Interviewer: The target is bacterial large ribosomal subunit protein uL18.

Target sequence: MSQIDKASRRQKIKDRSRVKVHGTMAKPRLCVYRSLSQIYAQLIDDDNGKTIMAVSSMSKENKALEGTKSEVCTVVGKQLAEMALAKGITTVVFDRNGFRYHGRLKALAEGAREAGLVF

Starting minibinder sequence: GNPDEGLASTAEVERQFRRFFIAASDIEELIEYSDSVRRLRRARRIVRRFHRHFARNRNPVPAEFAERYMEQLDEAIARAQ

This is the structural model for those sequences.
């Protein structure tokens, strides 16, 4: 299999995963990104092509957070849920964006669920 | 919100943000471990390009995220000089 074929197959797999997840204003798409040190999450309304809200571990309000990377991710997840609930958003569709459901991504999701977000 | 309204499609925002996050872990390693001014300045130019894209398209949270990396890169450059 050529390098071109391998790259095309990886992109097709990513595209298929994204096609299965669609957000609306009433039930937005929760999309999570992570790097070695940081986590970012946003709620997306795919019907209108807009990001409704976003949170990150790098925001000014999170500068003083202490704890493991997973504990910080739990706090960020709770922050997202609190912001969503304040806007009347209670349910979302979770988009792992190709990442496995464990570690920091799981910690964010569980924090959001604990704070009241349903998915 | 209004900051993201109508300037870039969701697909384009996600594509640029995904590309940024592919680079982000390498940038974080450079900030923490590198004493190469040349490498740190190159990383800063890459992050600045993403920052300008996000700011131009009114993506304030990704733009703020890129600003934090540029601040950390500036601190690392100062230490390496």
């Amino acid at each position: 299999m050529s390098q071109i074929d391998k790259a095309s197959r990886r992109q097709k797999i990513k595209d298929r995963s994204r096609v299965k997840v669609h957000g609306t204003m009433a039930k937005p798409r929760l999309c999570v990104y992570r790097s070695l040190s940081q986590i970012y999450a946003q709620l997306i309304d795919d019907d209108n092509g807009k990001t409704i809200m976003a949170v990150s571990s790098m925001s000014k309000e999170n500068k003083a957070l202490e704890g493991t990377k997973s504990e910080v991710c739990t706090v960020v997840g709770k922050q997202l849920a609190e912001m969503a609930l304040a806007k009347g958003i209670t349910t979302v569709v979770f988009d792992r964006n190709g990442f496995r459901y464990h570690g920091r991504l799981k910690a964010l999701a569980e924090g959001a669920r604990e704070a009241g977000l349903v998915f | 919100g209004n900051p993201d309204e109508g300037l870039a499609s969701t697909a384009e925002v996600e594509r640029q943000f995904r590309r940024f996050f592919i680079a982000a872990s390498d940038i974080e390693e450079l900030i923490e471990y590198s004493d190469s001014v040349r490498r740190l300045r190159r990383a800063r130019r890459i992050v600045r390009r993403f920052h300008r894209h996000f700011a131009r398209n009114r993506n304030p949270v990704p733009a703020e995220f890129a600003e934090r990396y540029m601040e950390q890169l500036d601190e690392a450059i100062a230490r390496a000089q």

All structures and binding changes discussed here are computed predictions, not observations.

For the first step, how would you classify the binder mutation A8S?

Designer: As neutral for predicted affinity. A8 sits in a binder loop and only grazes target G49, while serine makes no lasting contact. The added hydroxyl seems to find no partner, and the starting design remains the baseline.

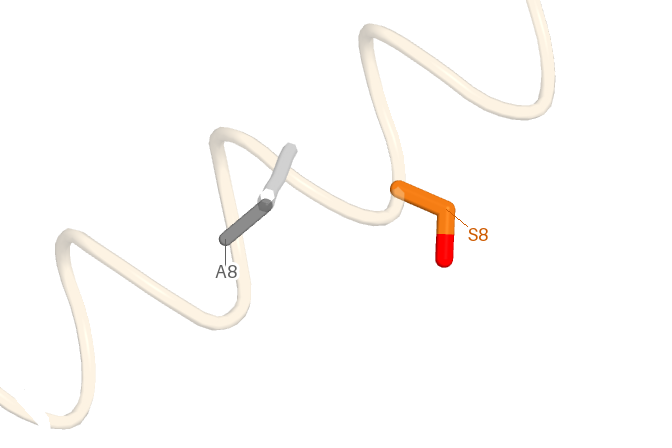
A8S, with the old binder laid onto the new pose and no target residue near enough to draw; close-ups show old side chains gray, new ones orange and target residues blue. These views use one predicted model apiece and draw its polar contacts as dashes; some don't hold up in repeat predictions, and the text doesn't count them.

Interviewer: Is E28Q a gain-of-affinity mutation?

Designer: No, predicted affinity falls sharply. E28, on binder helix 1, hydrogen-bonds to target S35 and the backbone of L36 and S37. The glutamine variant cannot be placed reliably, so its contacts are unknown. My inference is that this target loop prefers a charged carboxylate, a stronger hydrogen-bond acceptor than an amide.

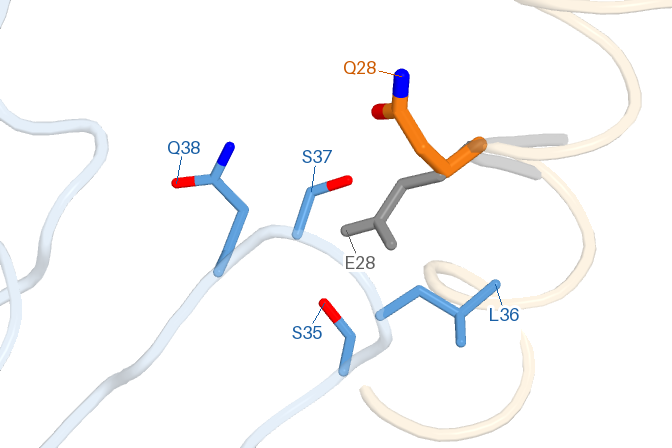
E28Q laid onto the earlier design's pose, beside target S35, L36, S37 and Q38.

Interviewer: Would you tag R68Y as better, worse or a tie?

Designer: A predicted tie, so arginine stays. On binder helix 3, R68 rests against target M58 and K60, close to the lysine's like charge. Tyrosine removes that pairing and keeps only the M58 contact, while binder F21 also reaches M58. These changes bring no net benefit.

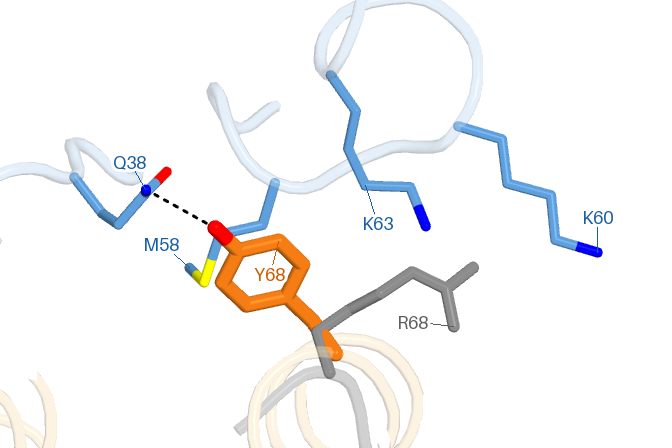
R68Y with target Q38, M58, K60 and K63.

Interviewer: Does S25L represent an improvement in binding?

Designer: No, a predicted regression. S25, on binder helix 1, lies against target L36 and hydrogen-bonds to its backbone. Leucine is bulkier and lacks the hydroxyl. Either could matter, but the variant has no dependable modelled position to show which.

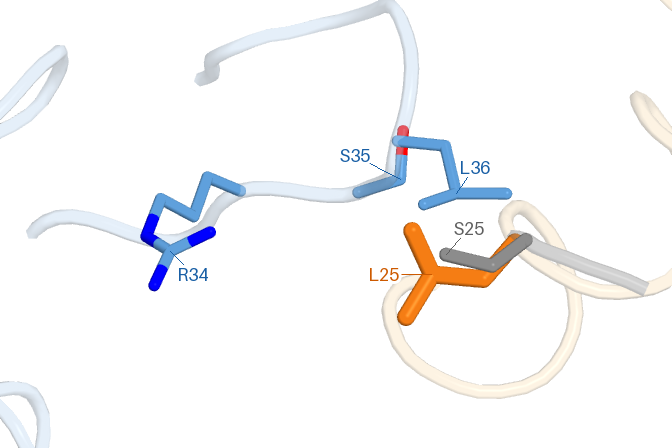
S25L laid onto the earlier design's pose, beside target R34, S35 and L36.

Interviewer: Is binding preserved, improved or reduced following F17L?

Designer: Greatly improved in the predictions, and this becomes the baseline. On binder helix 1, both phenylalanine and leucine nestle against target Y33 and Y40. Elsewhere, binder E14 comes near the like-charged target D46, hardly an obvious benefit. The contacts don't explain the gain, though a smaller aliphatic side chain may fit the two tyrosines more comfortably than a rigid ring.

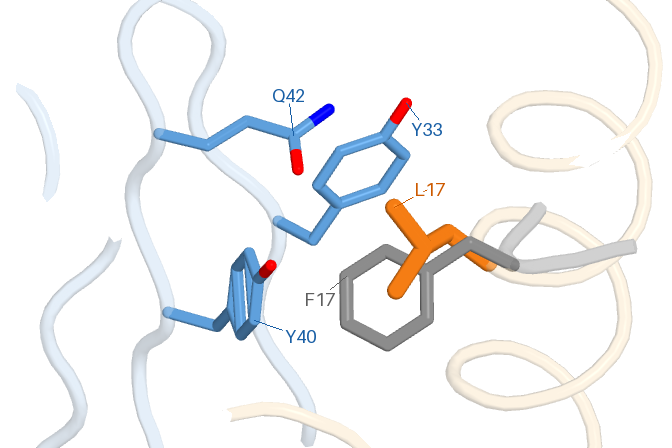
F17L with target Y33, Y40 and Q42.

Interviewer: Could E14R give the binder a tighter hold?

Designer: No, a much looser hold is predicted. E14, on binder helix 1, forms a salt bridge with target R29 and touches I44. Arginine instead pairs with target D46 and hydrogen-bonds to the V21 backbone, but puts its positive charge against R29. Binder T10 also loses its packing with target G49, and binder R68 its hydrogen bond to the target M58 backbone. The new partners apparently cannot compensate.

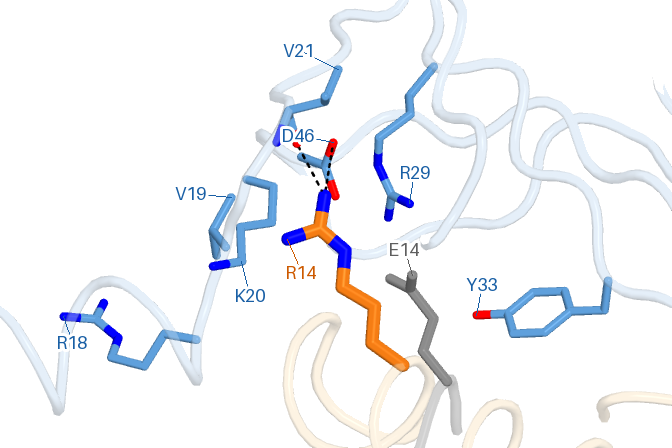
E14R with nearby target residues, including V21, R29, Y33 and D46.

Interviewer: Is N59Q affinity-enhancing, affinity-reducing or neutral?

Designer: Affinity-enhancing, as computed, so it joins F17L in the baseline. This binder loop residue only brushes target T51 before and after, so the contacts at this step offer no clear reason. Glutamine's extra methylene may bring the amide within easier reach of the threonine.

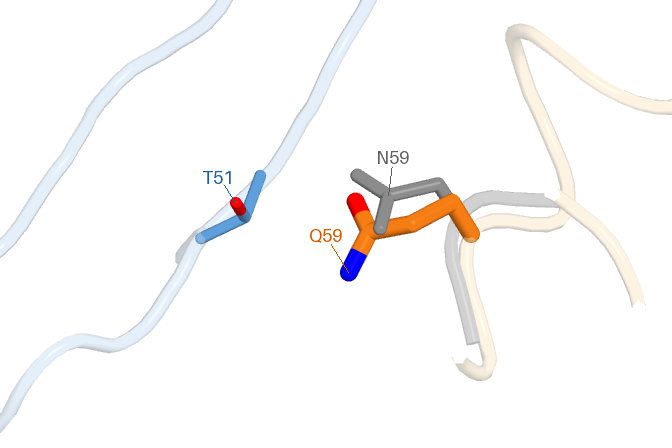
N59Q with target T51.

Interviewer: Does E64W bring a gain in affinity?

Designer: No, it brings a large predicted loss. E64, on binder helix 3, hardly meets target S59 and K60. Tryptophan reaches target M58, but the binder shifts, separating its V61 from target V55 and its Y69 from M58. The bulky ring seems to win one contact at the expense of existing packing.

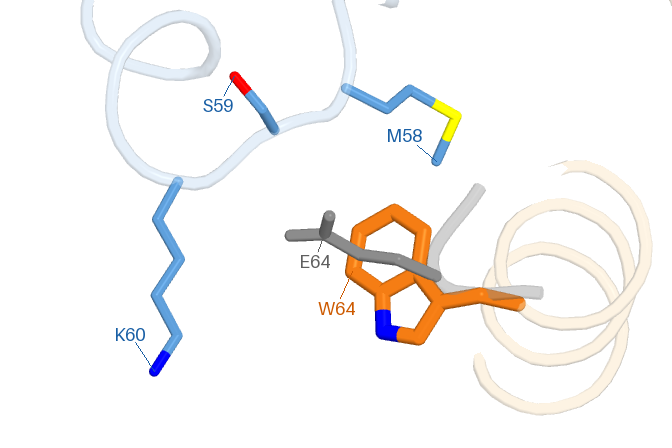
E64W with target M58, S59 and K60.

Interviewer: Better, worse or a tie for E28D?

Designer: Far worse, by prediction. Aspartate keeps the hydrogen bonds to target S35 and the L36 and S37 backbone, but loses one that glutamate makes to the S37 side chain in this baseline. Binder S25 stops packing against target L36, binder V61 leaves target V55, and binder R68 nears the like-charged target K60. New contacts, including binder Y69 to target S35, don't rescue it. The charge is unchanged, so reach probably matters too.

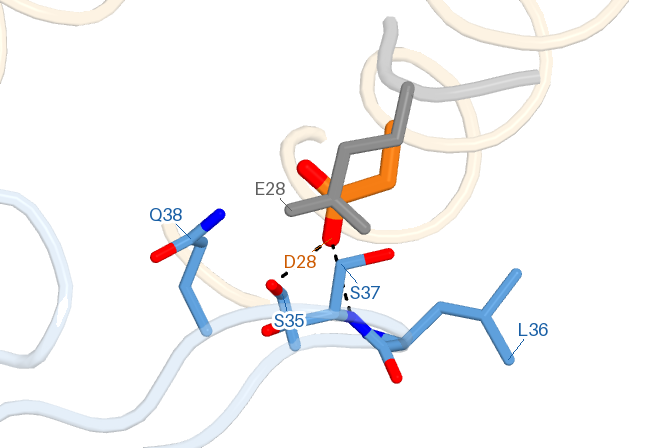
E28D with target S35, L36, S37 and Q38.

Interviewer: Does F65M improve binding to the target?

Designer: Yes, a predicted improvement, and it enters the baseline. F65, on binder helix 3, lies against target Q38, Y40, S56 and M58. Methionine keeps all but Q38, and binder F21 gains contact with target S35. A flexible hydrophobic chain may follow this surface better than a flat ring does.

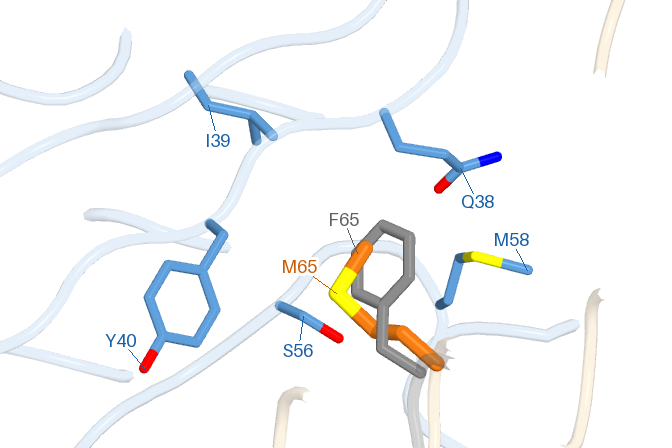
F65M with target Q38, I39, Y40, S56 and M58.

Interviewer: After Q72F, is binding preserved, improved or reduced?

Designer: Preserved in the model, so glutamine stays. Q72, farther along binder helix 3, skims target M58, whereas phenylalanine settles against it. An aromatic ring suits methionine chemically, but this contact may be too peripheral to count.

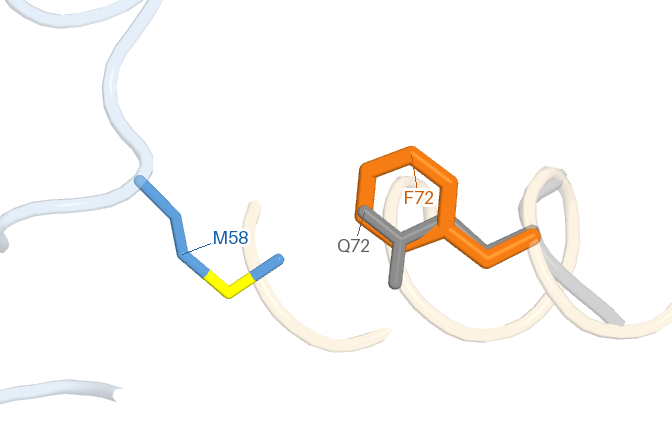
Q72F with target M58.

Interviewer: Could L17W tighten the hold on the target?

Designer: No, the modelled hold is far looser. Tryptophan keeps leucine's partners, target Y33 and Y40, and adds Q42, while binder E14 moves away from target D46. That sounds favorable, yet leucine outperforms both aromatic residues tried here. I infer that size and shape matter more than touching additional residues.

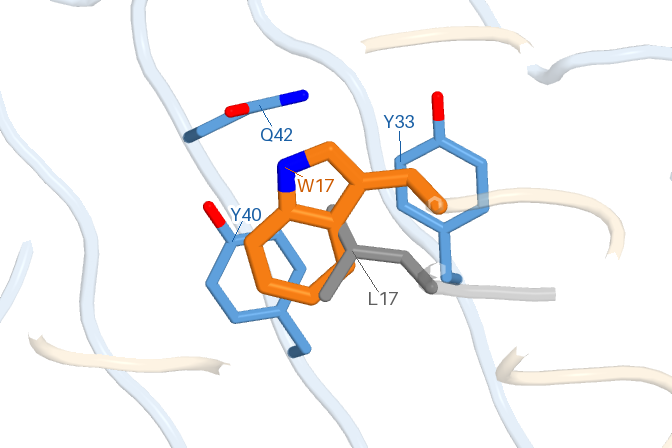
L17W with target Y33, Y40 and Q42.

Interviewer: How would you classify P62A?

Designer: Neutral for expected affinity, leaving the baseline unchanged. P62, on binder helix 3, leans on target Y40, and alanine does the same. Proline's ring appears unnecessary for that contact.

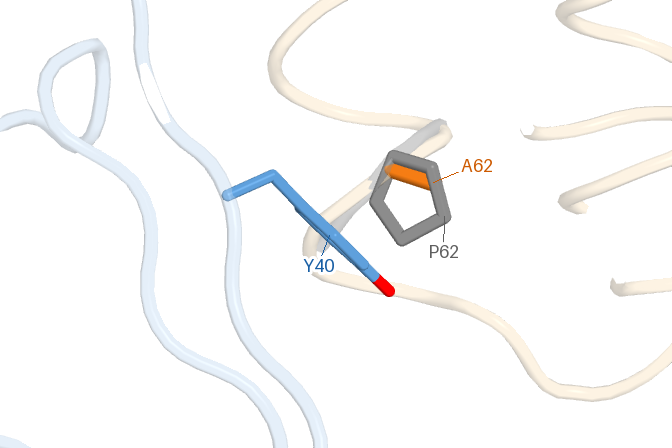
P62A with target Y40.

Interviewer: Is P62M, at the same position, a gain-of-affinity mutation?

Designer: No, predicted affinity is about the same, and proline stays. Methionine also meets target Y40, and its extra length finds no further partner. The position seems to tolerate nonpolar side chains of quite different sizes.

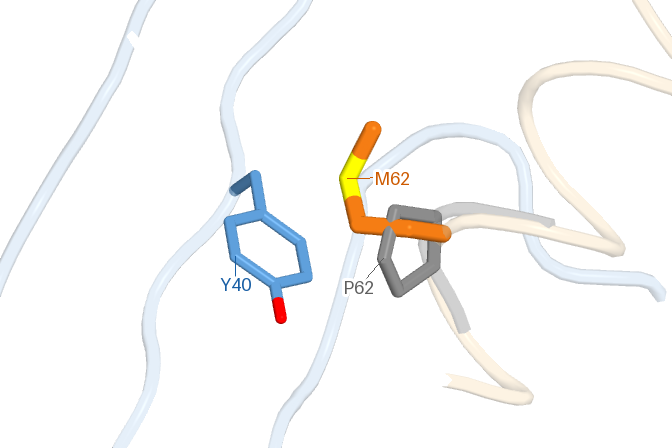
P62M with target Y40.

Interviewer: Which tag fits E29F: better, worse or tie?

Designer: A tie in the predictions, so it isn't kept. E29, on binder helix 1, touches target L36, while phenylalanine has no stable contact with the target. Giving up that touch at no clear cost suggests it contributes little.

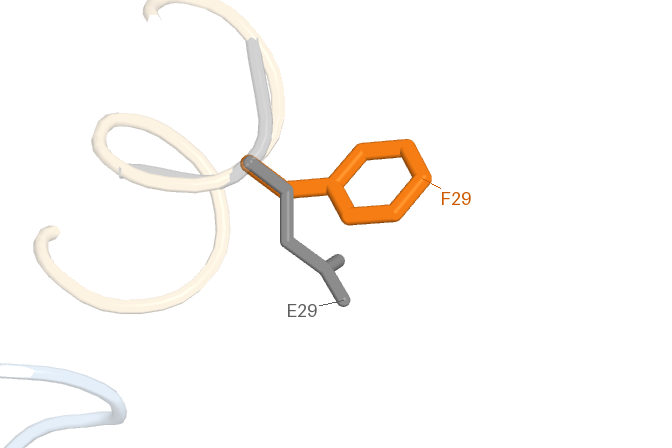
E29F, with the old binder laid onto the new pose and no target residue near enough to draw.

Interviewer: Does F21Y represent an improvement?

Designer: No, a large regression in predicted binding. F21, on binder helix 1, sits among target Y33, R34, S35 and Y40. Tyrosine keeps those neighbors, and binder E14 gains contact with target I44, so the contacts don't account for the drop. The hydroxyl may be crowded, or buried without a hydrogen-bond partner.

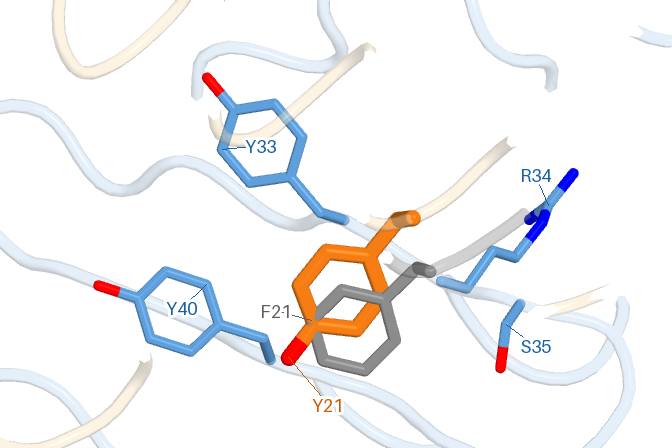
F21Y with target Y33, R34, S35 and Y40.

Interviewer: Does A24K preserve, improve or reduce binding?

Designer: It greatly reduces predicted binding. A24, on binder helix 1, is only just in contact with target S35. The lysine variant has no trustworthy bound arrangement, so I can only suggest that a long, charged side chain lacks room beside this target loop.

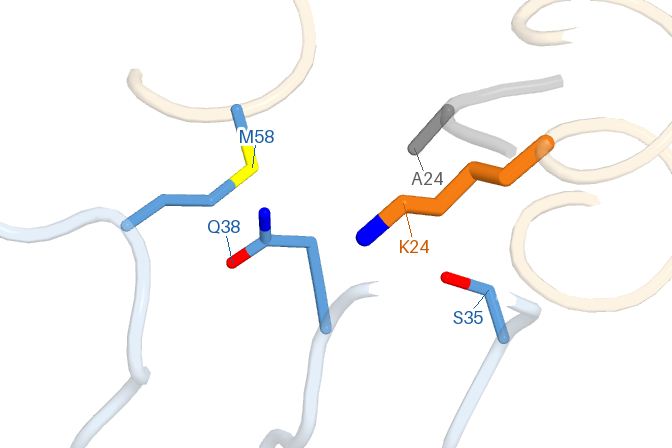
A24K with target S35, Q38 and M58.

Interviewer: Might E29L give a tighter hold?

Designer: No, the expected hold stays similar, and glutamate remains. Leucine rests against target L36, as glutamate does. Pairing two leucines seems attractive, but as with phenylalanine, added hydrophobicity here earns nothing.

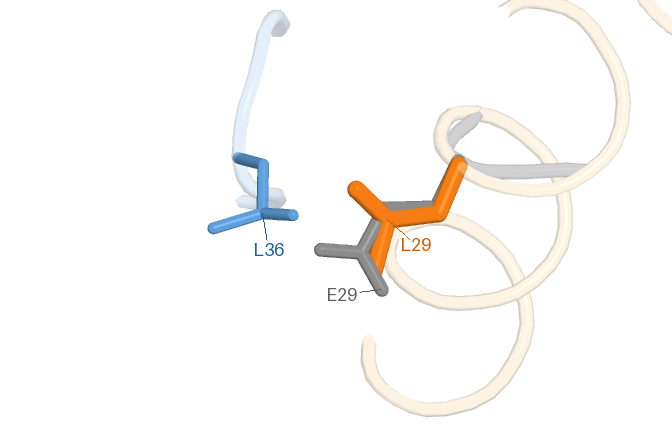
E29L with target L36.

Interviewer: Would you class E28W as affinity-enhancing, affinity-reducing or neutral?

Designer: Strongly affinity-reducing, as modelled. Tryptophan still touches target S37, but the hydrogen bonds to S35 and the L36 and S37 backbone disappear. Bulk apparently cannot replace that polar network.

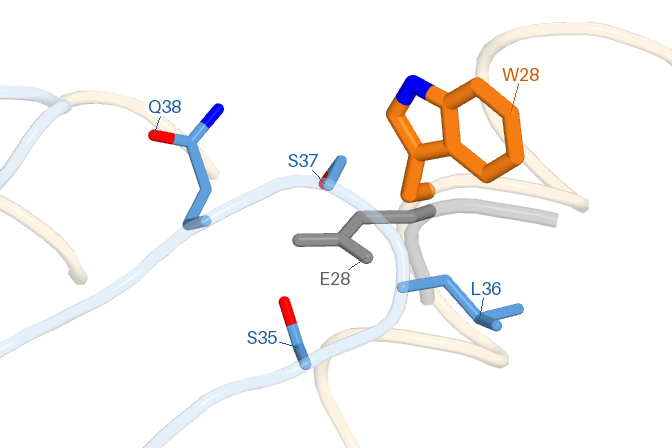
E28W with target S35, L36, S37 and Q38.

Interviewer: Which design ranks best overall?

Designer: The one carrying F17L, N59Q and F65M. Its predicted binding is far better than the starting design's, and its interface is modelled with confidence.

Final sequence: GNPDEGLASTAEVERQLRRFFIAASDIEELIEYSDSVRRLRRARRIVRRFHRHFARNRQPVPAEMAERYMEQLDEAIARAQ

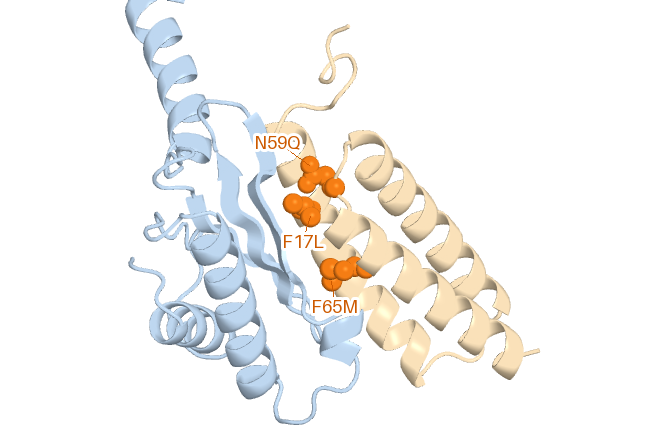
The whole final complex, with the target pale blue, the binder pale orange and the side chains changed by F17L, N59Q and F65M as orange spheres.

Interviewer: What does this target want from a binder?

Designer: The predictions favor closely fitted hydrophobic packing around target Y33, Y40 and M58. On the binder, that means leucine rather than an aromatic ring at 17, phenylalanine rather than tyrosine at 21, and flexible methionine at 65, with V61 and Y69 packing nearby.

They also favor specific polar partners around that patch. The target loop from S35 to S37 is best met by binder E28, apparently for both its charge and its length, and by the small hydroxyl-bearing S25. Binder E14 pairs with target R29, and binder T10 hydrogen-bonds to the target G49 backbone. In the final model, binder Q59 also hydrogen-bonds to target T51.

Binder positions 8, 29, 62, 68 and 72 tolerate the mutations tried without benefiting. The predictions argue against reversing the charge at 14, replacing the glutamate at 28, or adding bulk at 17, 21, 24, 25 or 64.